# Mutational analysis of a minibinder against a DUF3303 domain-containing protein

The starting design is an 88-residue helical minibinder that lays its second and third helices against a DUF3303 domain-containing protein from a Caldilineaceae bacterium. Nothing here was measured in a laboratory: structures and outcomes alike are computed predictions.

Target sequence: MKFLIVSKPRGSILQNASPEAIQQGKDMIQQGMDKGIIEAAYGLVSGGSVWVVNVDSNESLATWLRRYKFIYVHDVEVTPITDLNDLLDGYISHRS

Starting design: MSKIEILKEEIEENLETLKKLIKLMKENRDLISDEDIKVWEDIVDLLEKMKNSDDDEVVEDAAEHSVDFVKFAIEFLKNVAKKALESQ

Modelled complex:
Amino acid sequence: MKFLIVSKPRGSILQNASPEAIQQGKDMIQQGMDKGIIEAAYGLVSGGSVWVVNVDSNESLATWLRRYKFIYVHDVEVTPITDLNDLLDGYISHRS
Amino acid sequence: MSKIEILKEEIEENLETLKKLIKLMKENRDLISDEDIKVWEDIVDLLEKMKNSDDDEVVEDAAEHSVDFVKFAIEFLKNVAKKALESQ
């Protein structure tokens, strides 16, 4: 299952984070990519980040979000996503 | 005492420390915004809910997070104070 995650930092807490705390966040992102959990992660130039995450269930997503400690200093939006061609193929088959 | 009871006591000690740090933030509103204080208060509320979870993995995660967030709150306050001194 794939999810689009958009996060925006709350207040100035991330701006005041130590270099060590920021490096821990980078290491967690790399571990998530190595495990295939994080498909993509981008910084927004206006602030915040965008993620594509692969998990087996809503429960696995919730567990991963809970363990990513930096999520607690962000506002987070989670949207289920699918392959666009698969979605369009579904529309085609419905009209046949 | 069980492992989970020991962890809950650790979480409660760290929550008490976080609440004292938040009180210090509230005494320094000229340097620390209401929005930042709200974030820290929401972290305390979340850790209290996780501490009271029936899921032992959630309690274990809360114990780890409570240690980290005490450290982050102290570092946050140090950095705010440093920036204030450098602007003089």
């Amino acid at each position: 299952m794939k999810f689009l995650i958009v996060s925006k930092p709350r207040g100035s807490i991330l701006q005041n984070a130590s270099p060590e705390a920021i490096q821990q966040g980078k290491d967690m992102i790399q571990q998530g990519m190595d495990k295939g959990i994080i498909e993509a992660a981008y910084g927004l130039v206006s602030g915040g980040s965008v993620w594509v995450v692969n998990v087996d269930s809503n429960e696995s997503l919730a567990t991963w979000l809970r363990r990513y400690k930096f999520i607690y200093v962000h506002d987070v939006e989670v949207t289920p996503i699918t392959d666009l061609n698969d979605l369009l193929d579904g529309y085609i088959s419905h009209r046949s | 005492m069980s492992k989970i009871e020991i962890l809950k006591e650790e979480i409660e000690e760290n929550l008490e420390t976080l609440k004292k740090l938040i009180k210090l933030m509230k005494e320094n509103r000229d340097l620390i915004s209401d929005e930042d204080i709200k974030v820290w208060e929401d972290i305390v509320d979340l850790l209290e809910k996780m501490k009271n979870s029936d899921d032992d993995e959630v309690v274990e995660d809360a114990a780890e997070h409570s240690v980290d967030f005490v450290k982050f709150a102290i570092e946050f306050l140090k950095n705010v104070a440093k920036k204030a001194l450098e602007s003089q």

The binder covers two stretches of the target, each part loop and part helix. In the first, binder Glu35 and Asp36 hydrogen-bond to target Gly11 and Ser12, and binder Asp42 forms a salt bridge with target Arg10. Binder Val39, Trp40 and Phe76 gather around target Ile13, while binder Asn79 and Lys83 hydrogen-bond to target Asn16.

In the second stretch, the basic target residues Arg66, Arg67 and Lys69 meet binder Glu57, Asp61 and Asp68. Nearby, target Tyr72 rests against binder Leu46, His65 and Phe69.

Each trial mutates the best design so far, called the incumbent, and is compared with it. All mutations are in the binder.

## Trial 1. L46I

L46I is computed to be favorable. Leu46, in helix 2, packs against target Tyr72, and isoleucine does the same. The two side chains are equally large and both nonpolar, but isoleucine branches closer to the backbone. That shape may suit the tyrosine ring better, although the unchanged contacts do not explain the gain. L46I is carried forward.

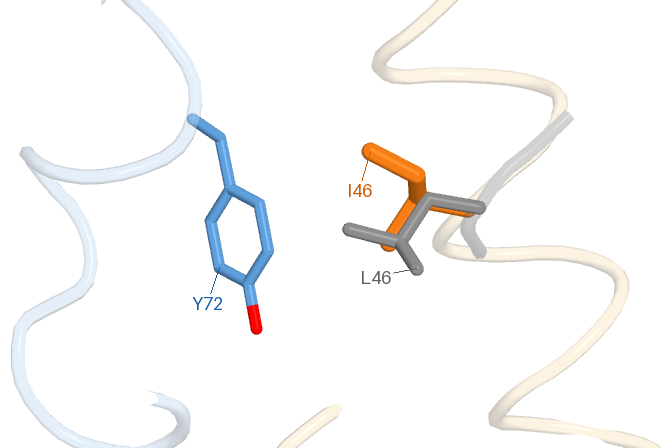
L46I beside target Tyr72, with the old side chain in gray, the new one in orange and the target's residues in blue. Here and below, any dashes link polar atoms that lie close in one sampled model; the text follows the consensus of the predictions, so the two can differ.

## Trial 2. E75M

The computed effect of E75M is neutral. In the incumbent, Glu75 of helix 3 lies against target Ser18, and methionine keeps that contact. Both side chains are long and flexible, so the result suggests that a negative charge is dispensable here when a similar shape is retained. The incumbent keeps Glu75.

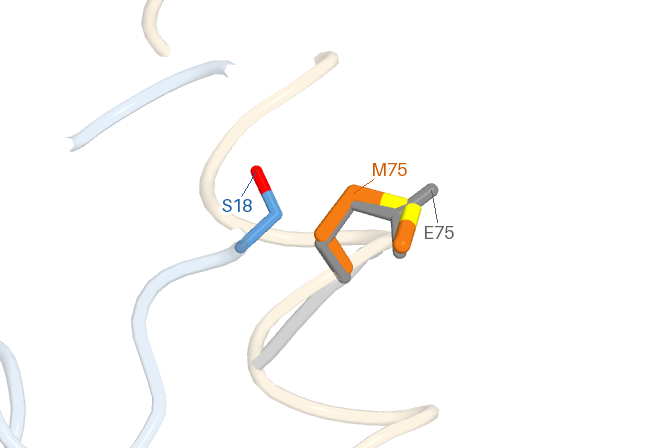
E75M next to target Ser18.

## Trial 3. V80I+K83E

V80I+K83E is computed to make no appreciable difference. Both positions lie toward the end of helix 3, near target Asn16. Valine and isoleucine at position 80 only graze that residue. Lys83 hydrogen-bonds to it, whereas Glu83 makes only marginal contact. The lost bond appears to matter little at this edge of the interface, though the two mutations could offset each other. Neither is retained.

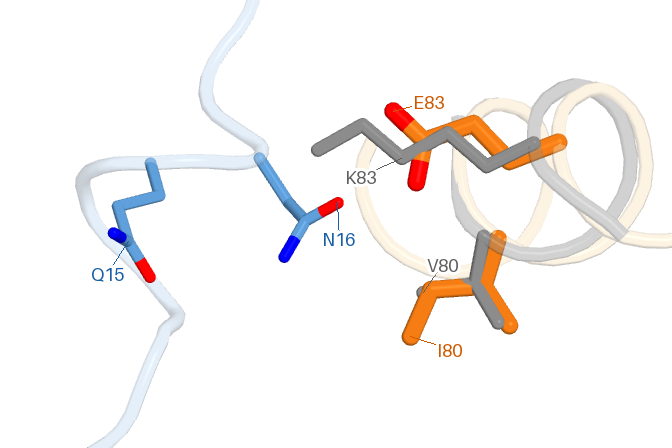
V80I+K83E near target Gln15 and Asn16.

## Trial 4. K8R+F76T

Together, K8R+F76T are computed to be favorable. Position 8, in helix 1, has no persistent contact with the target as either lysine or arginine. In helix 3, Phe76 packs against target Ile13 and Asn16, while the smaller, polar threonine touches only Asn16.

Contacts also shift across the interface. Binder Ile46 gains target Ile71, and binder Leu47 and Met50 gain target Tyr72. Binder Asp61 and Asp68 give up packing against target Arg67 and Lys69, respectively, and binder His65 loses its hydrogen bond to the backbone of target Arg66.

Removing the bulky ring may let helix 2 settle more closely on the target's nonpolar loop residues, but neither mutation is tested alone, so the credit belongs to the pair. Both join L46I in the incumbent.

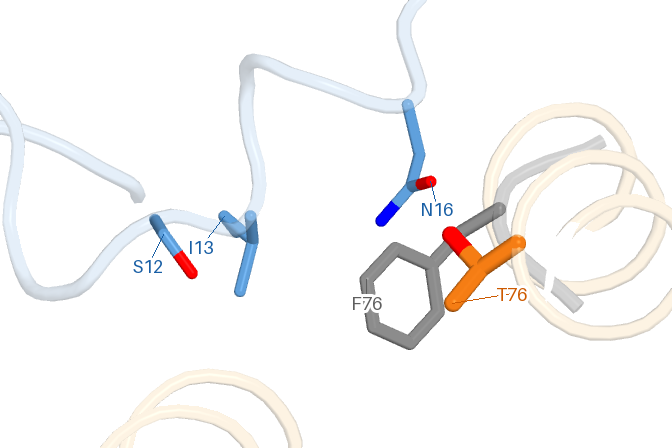
F76T with target Ser12, Ile13 and Asn16.

## Trial 5. E57A

E57A is computed to be unfavorable. Glu57, early in helix 3, forms a salt bridge with target Arg67. Alanine has neither the charge nor the reach to do so and merely brushes target Arg66. Binder Asp68 regains packing against target Lys69, but this apparently does not make up for the lost ion pair. Glu57 stays.

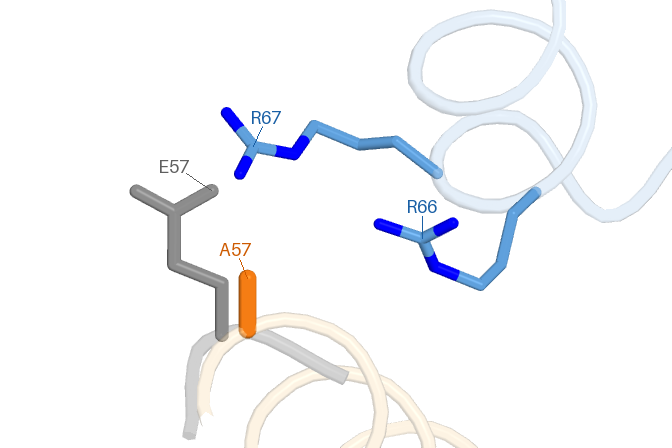
E57A facing target Arg66 and Arg67.

## Trial 6. E35D+F69W

The pair E35D+F69W is computed to be strongly unfavorable. Glu35, in helix 2, rests on target Gly11, and the shorter aspartate makes no lasting contact with the target. Phe69, in helix 3, packs against target Tyr72 and Val73. Tryptophan keeps both and adds target Lys69, while binder Met50 loses its contact with Tyr72.

The larger ring may crowd the packing around the tyrosine, the shorter acid may release one edge of the site, or both. The trial cannot separate these effects, and both mutations are dropped.

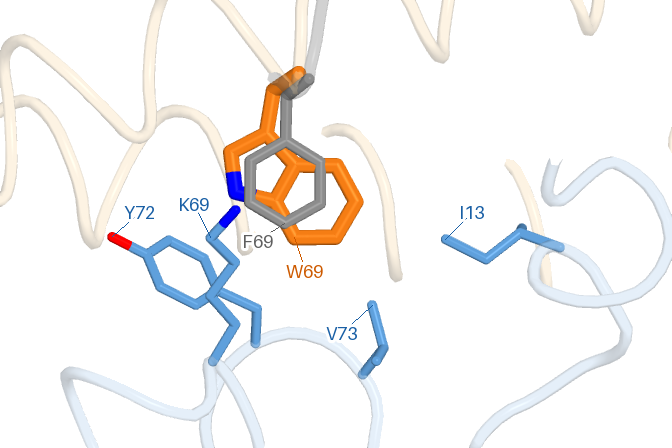
F69W among target Ile13, Lys69, Tyr72 and Val73.

## Trial 7. D36S+E57A

D36S+E57A is computed to be strongly unfavorable. In the incumbent, Asp36 of helix 2 hydrogen-bonds to both the backbone and the side chain of target Ser12 and packs against Ser12 and Ile13. Glu57 supplies the salt bridge to target Arg67.

The double mutant cannot be placed reliably on the target, so its contacts are unknown. E57A alone is less damaging, which suggests that D36S adds to the loss, perhaps because a short, uncharged serine cannot replace the carboxylate's hydrogen bonds. D36S is not tested by itself, however. The incumbent is unchanged.

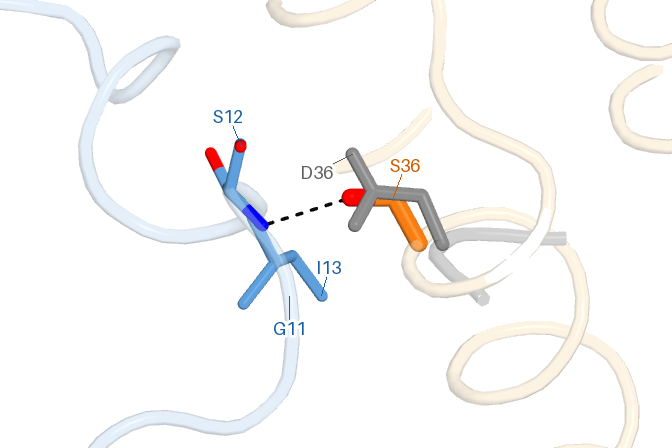
D36S beside target Gly11, Ser12 and Ile13.

## Trial 8. H65E

H65E is computed to be unfavorable by a wide margin. His65, in the middle of helix 3, packs against target Arg66, Lys69 and Tyr72 and hydrogen-bonds to the tyrosine. Glutamate only skims Arg66 and Tyr72, and it forms no salt bridge despite the basic residues nearby. The likely cost is that this side chain gives up the histidine's contacts without placing its carboxylate against a partner. It is not adopted.

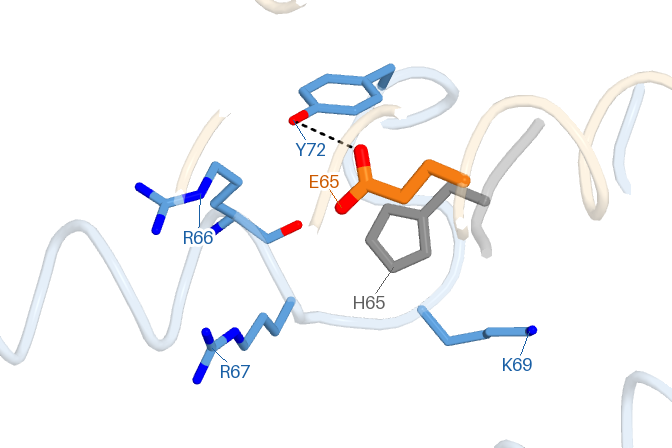
H65E with target Arg66, Arg67, Lys69 and Tyr72.

## Trial 9. E75L

For E75L, the computed effect is strongly unfavorable. Leucine packs against target Ser18 just as glutamate does, so the local contact does not explain the result. Elsewhere, binder Ile46, Leu47 and Thr76 lose target Ile71, Tyr72 and Asn16, respectively. Binder His65 regains its hydrogen bond to the backbone of target Arg66, and binder Asp68 again packs against target Lys69.

These changes partly reverse the shift seen in trial 4. Since methionine is tolerated in the earlier background, leucine's shorter, branched shape is a more plausible cause than the loss of charge. Glu75 is kept.

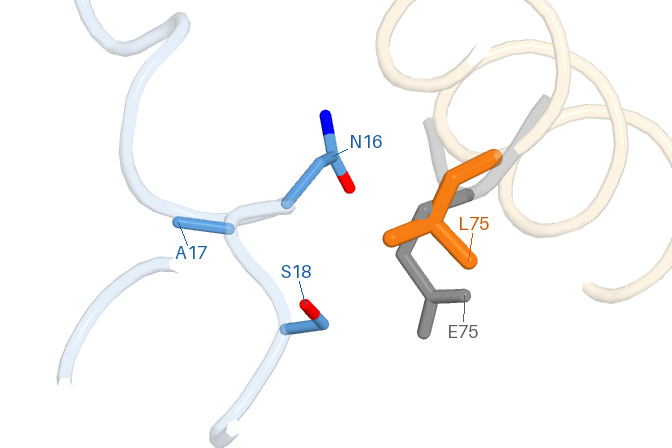
E75L near target Asn16, Ala17 and Ser18.

## Trial 10. D61S

D61S is also computed to be strongly unfavorable. Asp61, in helix 3, packs against target Arg66 and forms salt bridges with both Arg66 and Arg67. Serine makes neither bridge and scarcely reaches Arg66.

Binder Ile46, Leu47 and Met50 also lose target Ile71, Tyr72 and Arg66, respectively, while binder His65 and Asp68 recover the same contacts as in trial 9. An acid that engages two arginines at once probably helps to hold the neighboring packing in place. Asp61 remains.

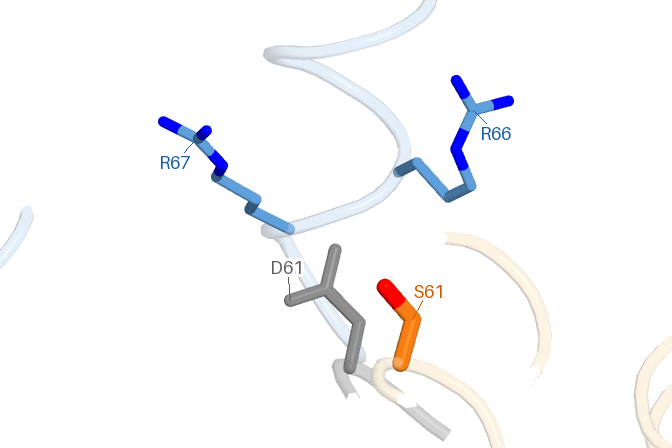
D61S facing target Arg66 and Arg67.

## Trial 11. V39M

V39M is computed to have a large unfavorable effect. Val39, in helix 2, packs against target Arg10 and Ile13. Methionine keeps Arg10 but trades Ile13 for target Val73.

One turn away, binder Glu35 loses target Gly11, and binder Asp36 shifts its packing from target Ser12 and Ile13 to Gly11. New contacts of binder Phe69 with target Ile13 and binder Asp68 with target Lys69 do not compensate. The longer side chain seems to disturb a close fit that compact valine allows, and it is discarded.

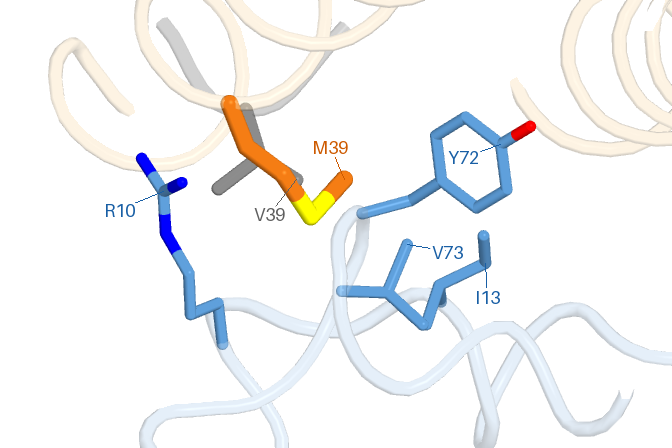
V39M among target Arg10, Ile13, Tyr72 and Val73.

## Trial 12. E75N

E75N is computed to be unfavorable. Asparagine exchanges the contact with target Ser18 for a hydrogen bond to the backbone of target Asn16. Binder Ile46 and Leu47 again lose target Ile71 and Tyr72, and binder His65 exchanges packing on target Lys69 for a bond to the backbone of Arg66. Binder Asp61 and Phe69 pick up target Arg67 and Phe70, respectively.

Asparagine, like leucine, is shorter and branches earlier than glutamate or methionine. The variants together therefore suggest that position 75 prefers a long, flexible side chain, even when a shorter one offers a hydrogen bond. Glu75 stays.

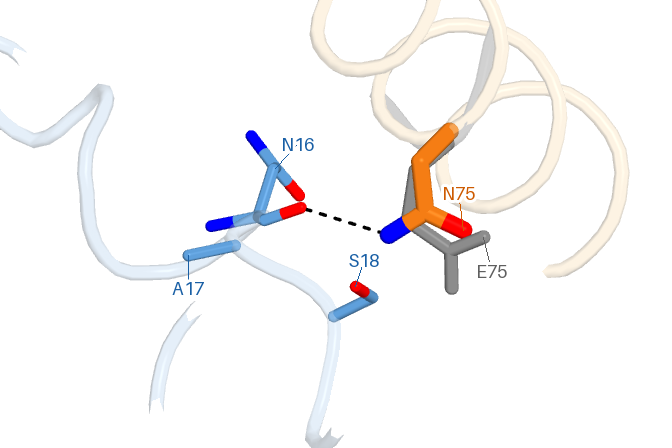
E75N near target Asn16, Ala17 and Ser18.

## Trial 13. H65D

H65D is computed to be favorable. Aspartate gives up the histidine's packing against target Arg66 and Lys69, but it forms a salt bridge with Lys69 and keeps both the hydrogen bond and the packing with target Tyr72. Binder Met50 gains target Ile71, and binder Phe69 loses target Val73.

The comparison with H65E shows that charge alone is not enough, because the two acids differ by just one methylene group and have opposite outcomes. The shorter one apparently holds its carboxylate where it can serve both the lysine and the tyrosine. H65D is carried forward with L46I and K8R+F76T.

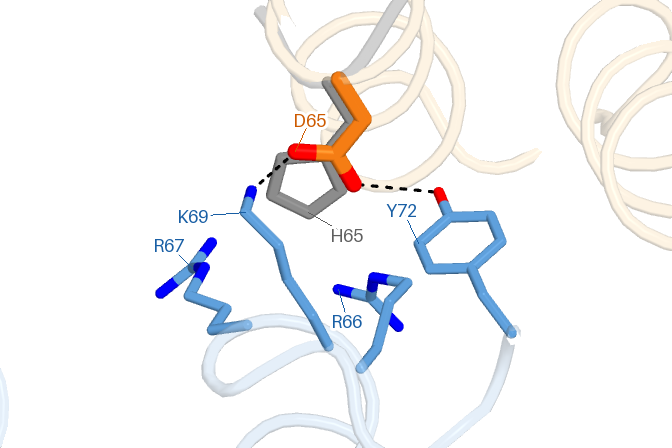
H65D with target Arg66, Arg67, Lys69 and Tyr72.

## Trial 14. F72M

The computed outcome of F72M is unfavorable. Binder Phe72, in helix 3, spreads across target Ile13, Leu14, Asn16 and Ala17, whereas methionine retains only Ile13. Binder Thr76 also loses target Asn16, although binder Glu35 gains a hydrogen bond to the backbone of target Gly11. A broad aromatic ring seems to cover this patch better than a slender nonpolar chain. Phe72 is retained.

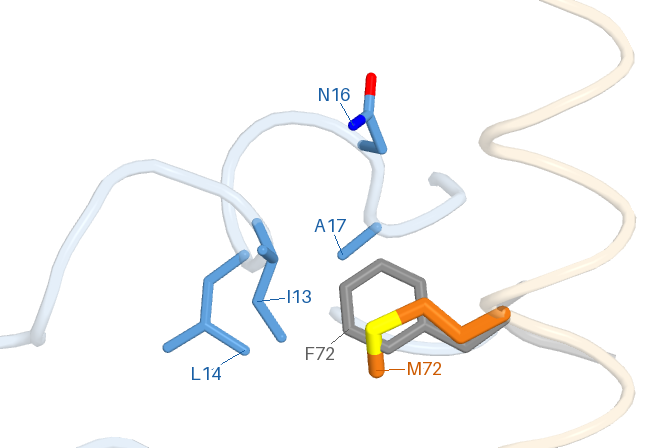
F72M against target Ile13, Leu14, Asn16 and Ala17.

## Trial 15. V58F

V58F is computed to be neutral. Valine and phenylalanine at this helix 3 position both pack against target Arg66, and the mutant adds a salt bridge between binder Glu57 and that arginine. There appears to be room for a ring, but neither the added bulk nor the new ion pair brings a net benefit. The incumbent keeps Val58.

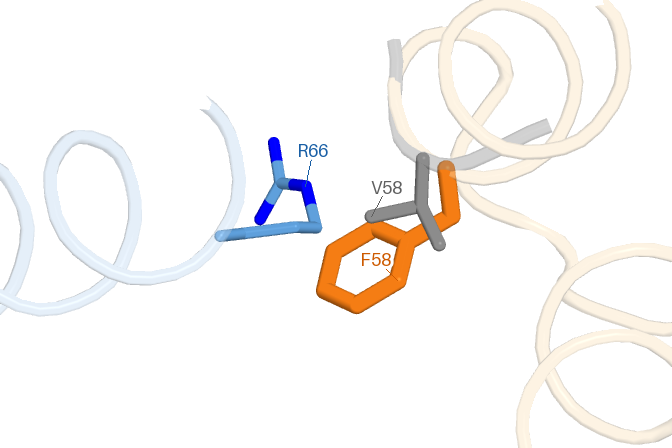
V58F beside target Arg66.

## Trial 16. F69A

F69A is computed to be strongly unfavorable. Phe69 packs against target Tyr72, while alanine touches target Phe70 instead. Binder Asp68 and Phe72 also gain Phe70, and binder Thr76 forms a hydrogen bond to target Asn16.

Meanwhile, binder Ile46, Leu47 and Met50 lose target Ile71, Tyr72 and Arg66, respectively. Removing the ring probably deprives the tyrosine of support and lets the surrounding interface rearrange. The mutation is not kept.

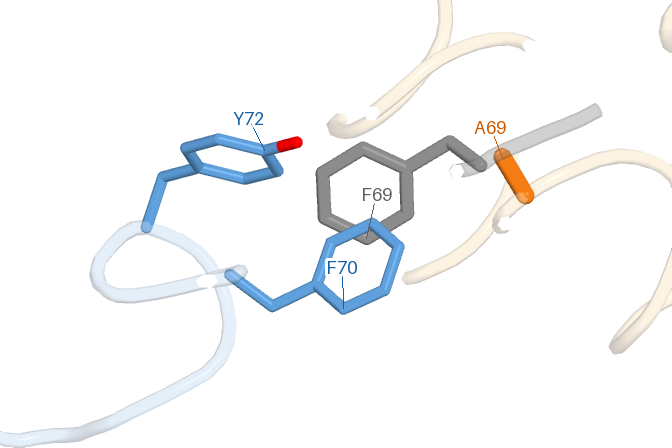
F69A with target Phe70 and Tyr72.

## The final design

The best design is the incumbent from trial 13, which carries K8R+L46I+H65D+F76T. Its interface is predicted with confidence, and it is computed to be far more favorable than the starting design.

Final design: MSKIEILREEIEENLETLKKLIKLMKENRDLISDEDIKVWEDIVDILEKMKNSDDDEVVEDAAEDSVDFVKFAIETLKNVAKKALESQ

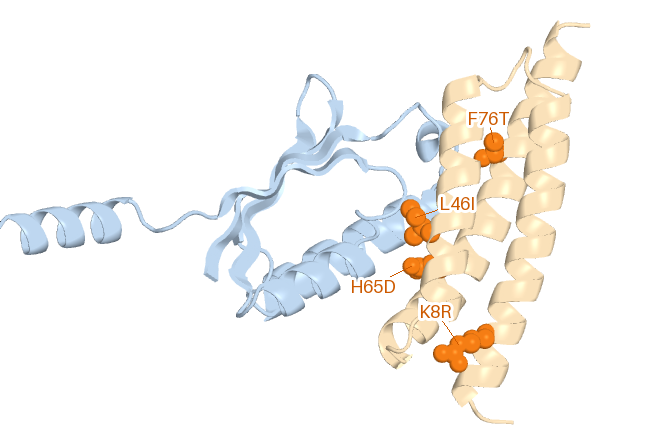
The whole final complex, with the target in pale blue, the binder in pale orange and the side chains that differ from the start as orange spheres.

## What the predictions favor

The predictions favor a row of well-placed acids opposite the target's basic residues. Binder Glu57 pairs with target Arg67, Asp61 with Arg66 and Arg67, and Asp65 with Lys69. Small, uncharged replacements at positions 57 and 61 are disfavored, as is the longer glutamate at 65. Binder Asp42 and Asp68 add salt bridges to target Arg10 and Lys69, but neither is tested by mutation.

Around target Ile71 and Tyr72, the predictions favor close nonpolar packing from binder Ile46, Leu47, Met50 and Phe69. Several unfavorable variants lose the contacts made by Ile46 and Leu47, even while gaining others. Position 69 is best left as phenylalanine: alanine is strongly disfavored, as is tryptophan in combination with E35D.

Along the target stretch from Arg10 to Ser18, the preferred binder residues are a hydrogen-bonding aspartate at 36, a compact valine at 39 and an aromatic ring at 72. Methionine should be avoided at the latter two. Position 75 appears to want a long, flexible side chain rather than leucine or asparagine, and the smaller Thr76 is favored at least alongside Arg8. Positions 58, 80 and 83 look more tolerant, with no computed gain from the substitutions tried.